# Fitting a minibinder to a carboxypeptidase regulatory-like domain

The starting design is a 63-residue minibinder with three helices and no reliably predicted position on its target, a carboxypeptidase regulatory-like domain-containing protein from Clostridia. All structures and binding outcomes here are computed, and none is measured in an assay.

Target: MLDSVGTLIVRAYTAGGALPISGAVVRIKGAEEANRLVSYSLITDRNGITEAISLPAPSLSYSLSPSPAESPFALYDVEVSADGYYSKRINGVSVFSGINSVQLANMIPSSSGAEDYPRGNVNAQIPENDSL

Starting binder: SPEAEAIASLLSFLKRASRGEFSDKEIEEKKELAALFPNDETAKHTYNAANQIAEFKKWKANQ

The predicted pose of the binder on its target:
């Protein structure tokens, strides 16, 4: 059923958005049965940004009635790793047919002494402490 | 119900957004509407999509 595509860019940063993280490894995997075999490994550039990738997403054919089983997006899990930072996992990143998206990843230095989570596991949904 | 109507409005926004049919004002309005239903899956994904679109527009404006 995922016969369309949307694009995703991941941006890794620290220090409240002031410092991009170059060379971070970004792993993207399908989070649903239909996209479970989709897997990408990307590297952030000097601006902390990955290349845009096209990910399978459902076409625009929706039921006219609201239904939890019919959504206009596909879900992906994103993991960002960089030397000197705790790994960050952002689950449930929505990718929509025909939409270009940027997922932010605020990385926490492992040397900071101020730990938000030992291993960040953040849902890409309504505001949480580091996904928006 | 009012809740069901709000959720249908969010889904309609997502369909139109996938065709590029939205404004900055509508993105903010749907984001605020979605925030009223923090446990609804459609609302959660609409809120996140609105933020992702806004961040892409910021990124593109700086290219």
């Amino acid at each position: 059923m995922l016969d369309s595509v949307g694009t995703l860019i991941v941006r890794a940063y620290t220090a409240g958005g002031a410092l991009p993280i170059s060379g971070a490894v970004v792993r993207i995997k399908g989070a649903e049965e239909a996209n479970r075999l989709v897997s990408y490994s990307l590297i952030t550039d000097r601006n902390g940004i990955t290349e845009a990738i096209s990910l399978p997403a459902p076409s625009l054919s929706y039921s006219l009635s609201p239904s939890p089983a019919e959504s206009p997006f596909a879900l992906y899990d994103v993991e960002v790793s960089a030397d000197g930072y705790y790994s960050k996992r952002i689950n449930g990143v929505s990718v929509f047919s025909g939409i270009n998206s940027v997922q932010l990843a605020n990385m926490i230095p492992s040397s900071s002494g101020a730990e938000d989570y030992p291993r960040g596991n953040v849902n890409a949904q309504i505001p949480e402490n580091d996904s928006l | 119900s009012p809740e069901a109507e709000a959720i249908a409005s969010l889904l309609s926004f997502l369909k139109r957004a996938s065709r590029g049919e939205f404004s900055d004002k509508e993105i903010e309005e749907k984001k605020e509407l979605a925030a009223l239903f923090p446990n609804d899956e459609t609302a959660k994904h609409t809120y996140n999509a609105a933020n992702q679109i806004a961040e892409f527009k910021k990124w593109k404006a700086n290219q």

Each mutant is built on and compared with the reference, the best design so far. Changes carry forward only when a mutant becomes the reference. Residues belong to the binder unless marked as the target's.

## Positions along helices 1 and 3

Problem. F56, in helix 3, has no assignable partners, since the reference lacks a settled pose. What follows when F56Q trades its ring for an amide?

Solution. Predicted binding is reduced. The mutant's placement is also uncertain, so contacts cannot explain the loss.

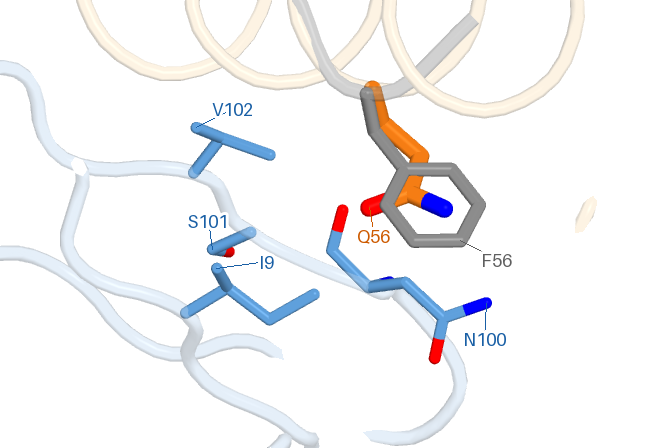
F56Q near target I9 and V102, with the old side chain gray, the new one orange and target residues blue. Dashes in these pictures mark polar contacts in a single prediction; the text goes by what most predictions agree on, which may be fewer bonds.

Problem. What does A49V do by replacing a methyl in helix 3 with a branched side chain?

Solution. The mutant is expected to be a weaker binder and remains unplaced. Valine's lower helix propensity may contribute.

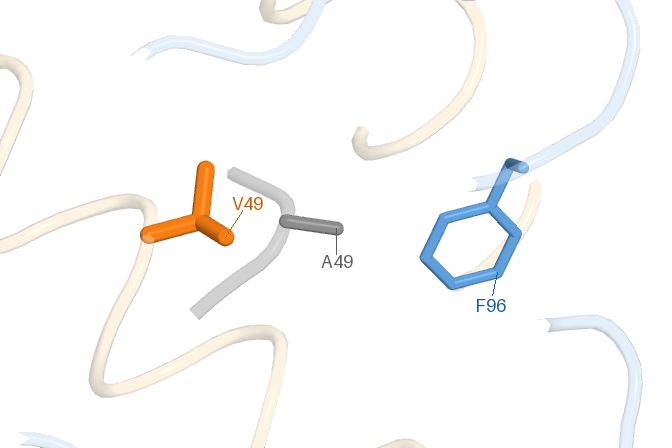
A49V beside target F96.

Problem. S18P exchanges a helix 1 serine for proline. How does it fare?

Solution. Predicted binding is reduced, with no dependable pose. Proline lacks a backbone NH and may disturb the helix.

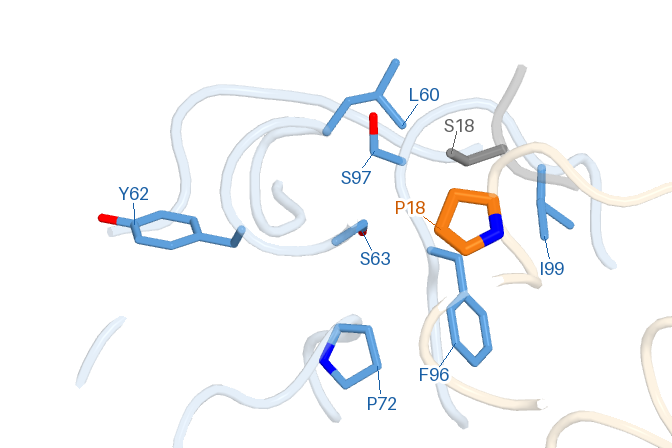
S18P with target P72, F96 and I99.

Problem. What happens when N48W replaces a small amide in helix 3 with an indole?

Solution. A weaker binder is expected. The added aromatic surface yields no clear docking site, and the cause of the loss is unknown.

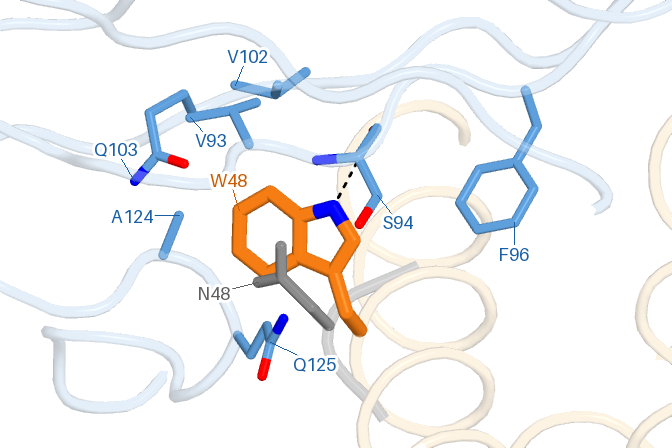
N48W with target S94, F96 and Q125.

Problem. K15R/A17Q/I53E keeps a positive charge and adds an amide in helix 1, while making a helix 3 position acidic. What is the net effect?

Solution. Predicted binding is reduced. With placement still unresolved, no single change can be blamed.

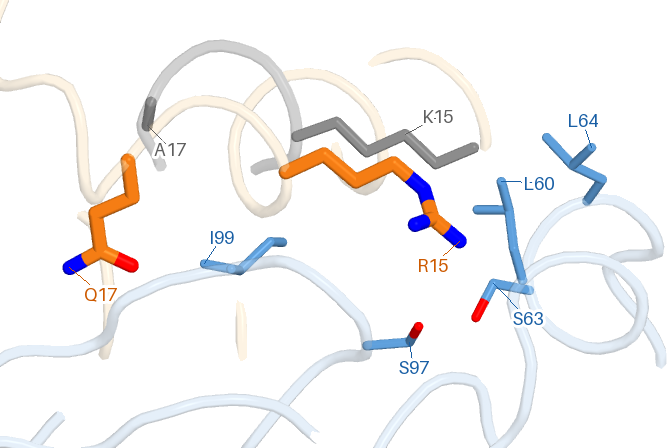
K15R/A17Q near target L60 and I99, with the old binder laid onto the new pose.

Problem. S18D/Y47E/Q52N adds two acids and shortens a helix 3 amide. How does it compare?

Solution. This mutant is expected to be a weaker binder. It offers no trustworthy contacts to explain why.

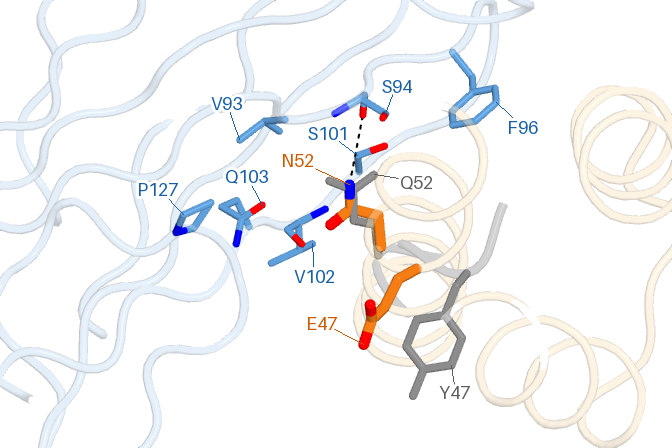
Y47E/Q52N with target F96, Q103 and P127.

Problem. S18F/Y47L/N48S adds a ring to helix 1 and shrinks two neighbors in helix 3. What results?

Solution. Predicted binding is reduced. The pose stays uncertain, and the three effects cannot be separated.

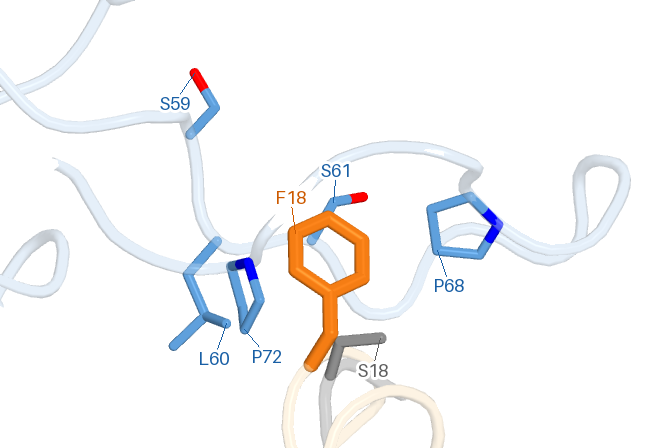
S18F near target L60 and P72, with the old binder laid onto the new pose.

Problem. Q52N alone removes one methylene from a side chain with no established partners. What does that do?

Solution. Predicted binding is greatly improved, and this mutant becomes the reference. The binder now has a defined pose, with N52 against target L104. The shorter amide probably fits better between helix 3 and the target strand. In the earlier mutant containing Q52N, its benefit was evidently masked by S18D, Y47E or both.

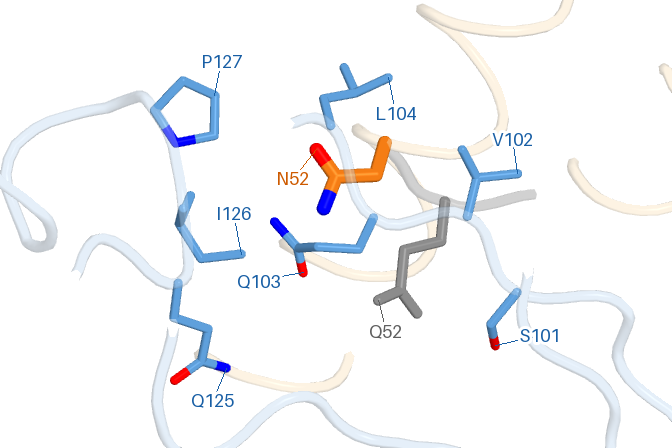
Q52N with target Q103, L104 and P127.

## The target's strands and flanking loops

Problem. T42 rests on target P72 and F73, I53 rests on target S101 and V102, and loop residue D40 has no lasting partner. How does D40N/T42K/I53E fare?

Solution. A much weaker binder is expected. K42 keeps target P72 and hydrogen-bonds to the backbone of target E70, but E53 only grazes target residues 99 to 102. Replacing hydrophobic packing with a charge at 53 is a plausible cause, though it is not isolated.

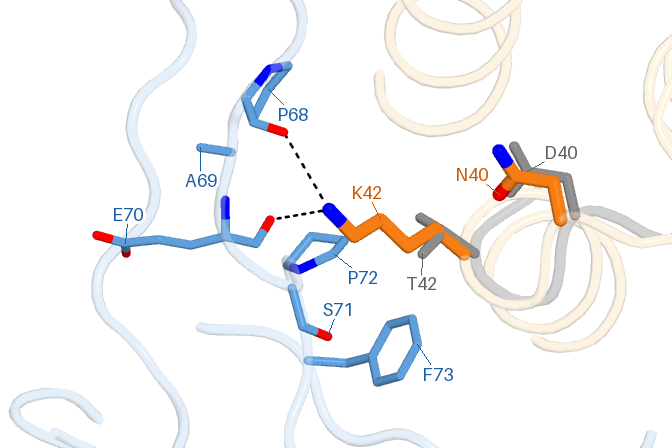
D40N/T42K with target E70, P72 and F73.

Problem. S18 lies against target I99. What does S18D do by itself?

Solution. Predicted binding is sharply reduced, and the defined pose disappears. In this background, the interface may not repay the cost of stripping water from a carboxylate.

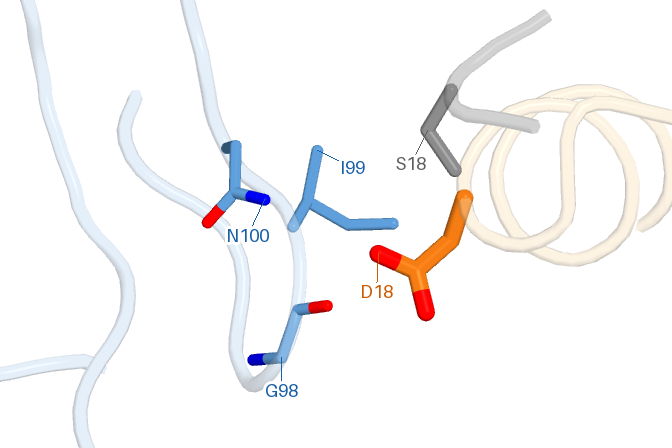
S18D near target I99 and N100, with the mutant laid onto the reference pose.

Problem. N52 touches target L104, F56 sits among target I9, R11, I49 and V102, and W59 covers target R11 and I49. What follows from N52A/F56V/W59D?

Solution. The mutant is expected to be a far weaker binder. It docks differently, with A52 on target F96, V56 on target L60 and P72, and D59 without a stable partner. Losing both rings probably helps release the original patch, though N52A may also matter.

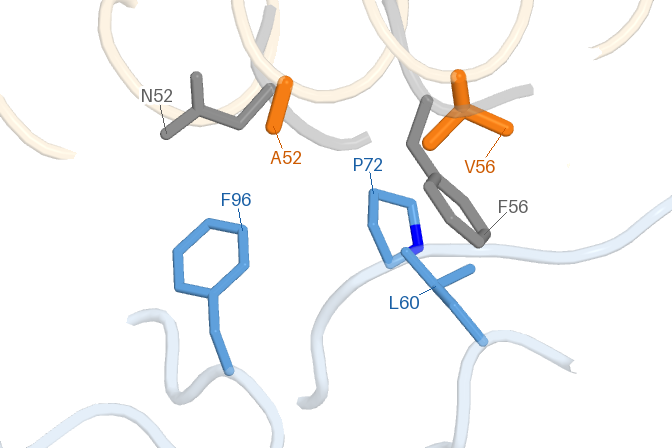
N52A/F56V near target L60, P72 and F96, with the old binder laid onto the new pose.

Problem. L11 contacts target P72 and F96, while A4 and K44 make no persistent contact. How does A4M/L11F/K44Y compare?

Solution. Predicted binding is greatly reduced, and placement becomes unreliable. Phenylalanine may crowd a space suited to leucine, but the other changes could be responsible.

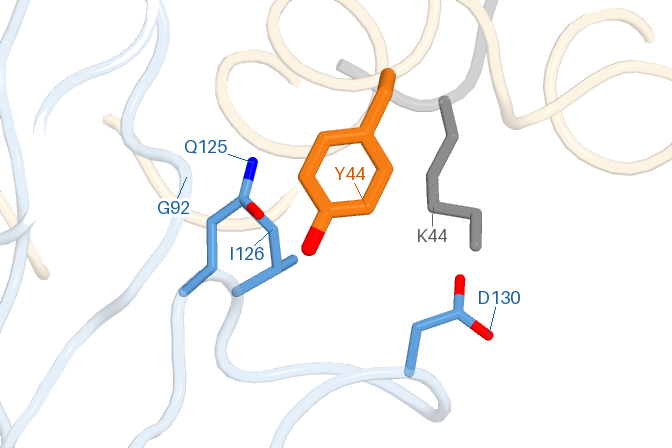
K44Y near target Q125 and I126, with the mutant laid onto the reference pose.

Problem. K31, in helix 2, has no regular target partner, whereas N52 meets target L104 and F56 meets the patch around target I9. What does K31Q/N52D/F56D do?

Solution. A far weaker binder is expected, with no clear pose. Two carboxylates probably suit this largely hydrophobic surface poorly, although K31Q cannot be excluded.

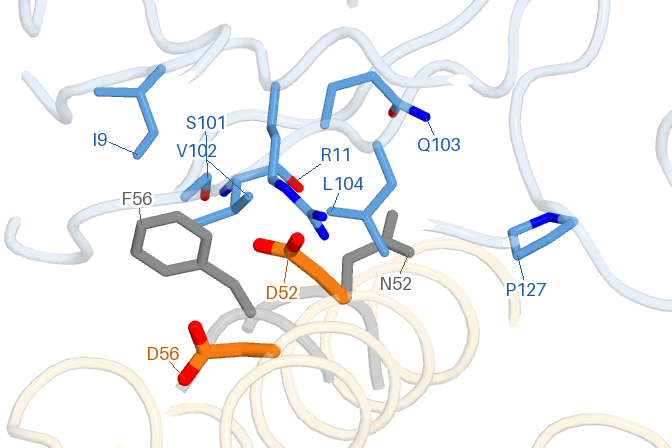
N52D/F56D near target I9, R11 and L104, with the mutant laid onto the reference pose.

Problem. K31V changes only that unengaged lysine. What is the effect?

Solution. Predicted binding is greatly reduced, and the pose is lost. Interface contacts do not explain this. An effect on the binder's own fold is possible.

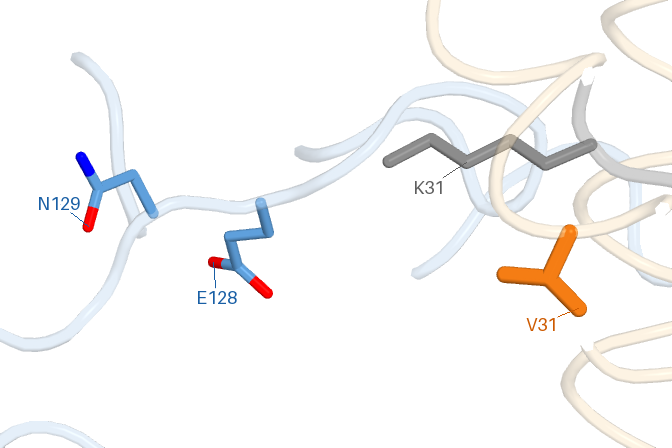
K31V with target E128 and N129.

Problem. W59 lies on target R11 and I49. What happens when W59M substitutes a flexible hydrophobic chain?

Solution. The mutant is expected to be a much weaker binder and cannot be placed reliably. This single change suggests that hydrophobicity alone is insufficient, perhaps because a broad, flat ring can cover arginine and isoleucine together.

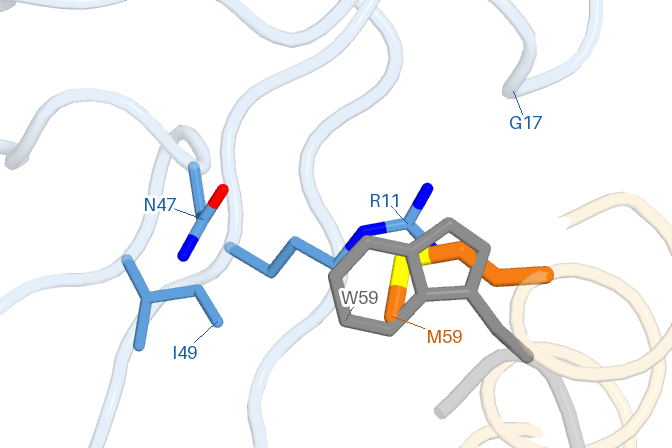
W59M near target R11 and I49, with the mutant laid onto the reference pose.

Problem. L11 meets target P72 and F96, K15 brushes target L60 and I99, and I53 meets target S101 and V102. How does L11A/K15I/I53V fare?

Solution. Predicted binding is strongly reduced, leaving no settled pose. Shorter side chains at 11 and 53 may leave packing gaps, but their effects are mixed with that of K15I.

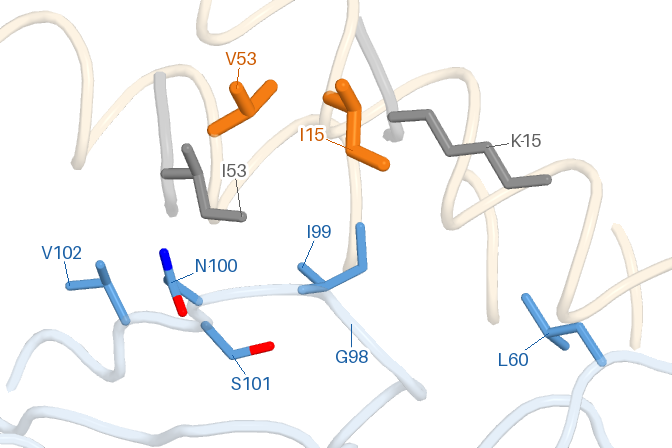
K15I/I53V near target I99 and V102, with the mutant laid onto the reference pose.

## Around target F96 and the loop edges

Problem. S18 touches target I99, T46 touches target F96, and N51 has no consistent partner. What comes of S18D/T46I/N51L?

Solution. This mutant is expected to be a stronger binder and becomes the reference. D18 keeps target I99 and hydrogen-bonds to both the backbone and side chain of target N100. I46 stays on target F96, L51 reaches target P127, and F56 gains target L104.

Since S18D alone is strongly unfavorable, T46I, N51L or both account for the reversal. Their added nonpolar surface may hold the binder where aspartate can form its hydrogen bonds. Whether D18 itself helps here remains unknown.

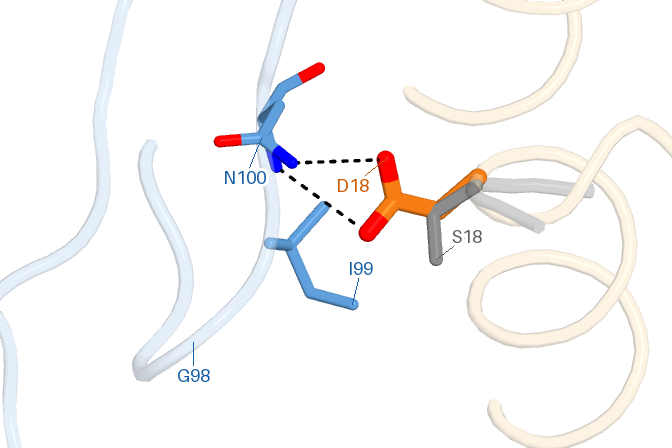
S18D with target G98, I99 and N100.

Problem. T42 sits on target P72 and F73, while S12 and K30 lack stable target contacts. What does S12E/K30Y/T42K do?

Solution. Predicted binding is essentially unchanged, so the reference stands. E12 and Y30 remain unengaged. K42 hydrogen-bonds to the backbones of target P68 and E70 and lies against target S71 and F73. These bonds may merely offset the costs of ordering a lysine and leaving target P72. The tolerance also suggests that T42K is not the main fault in D40N/T42K/I53E, although the backgrounds differ.

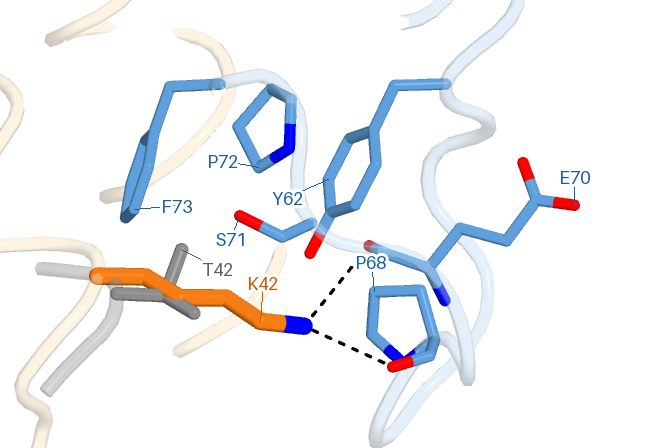
T42K with target P68, E70, S71 and F73.

## The whole interface

The best design carries S18D/T46I/N51L/Q52N. Its interface is confidently modelled, and it is expected to be a far stronger binder than the start.

Final binder: SPEAEAIASLLSFLKRADRGEFSDKEIEEKKELAALFPNDETAKHIYNAALNIAEFKKWKANQ

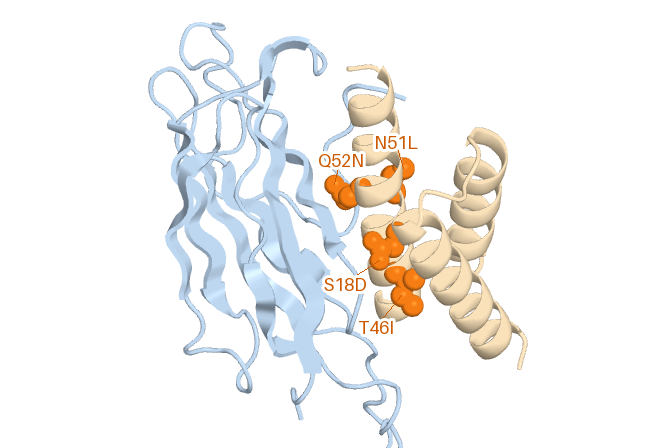
The final complex, with the target pale blue, the binder pale orange and side chains that differ from the start as orange spheres.

The predictions favor an interface carried mainly by helix 3. The clearest preferences are asparagine over glutamine at 52 and tryptophan over methionine at 59. In the final model, N52 hydrogen-bonds to target Q103 and the backbone of target L104. The rings of F56 and W59 share target R11 and I49, while I53 supplies aliphatic packing on target V102.

Around target F96, the favored design places nonpolar L11, L14, I46 and A49, with L51 on target P127. Polar contacts complete the surface: H45 hydrogen-bonds to target G92, S94 and Q125, and N48 to the backbone of target Q125. The roles of L14 and H45 rest on modelled contacts alone. Position 42 appears to accept threonine or lysine, whereas aspartate at 18 is favored only in the company of I46 and L51.

The predictions disfavor mutants that remove the rings at 56 or 59, put acids at 52, 53, 56 or 59, or resize L11, though much of that evidence comes from combined changes. They also favor keeping K31, even though it has no lasting contact with the target.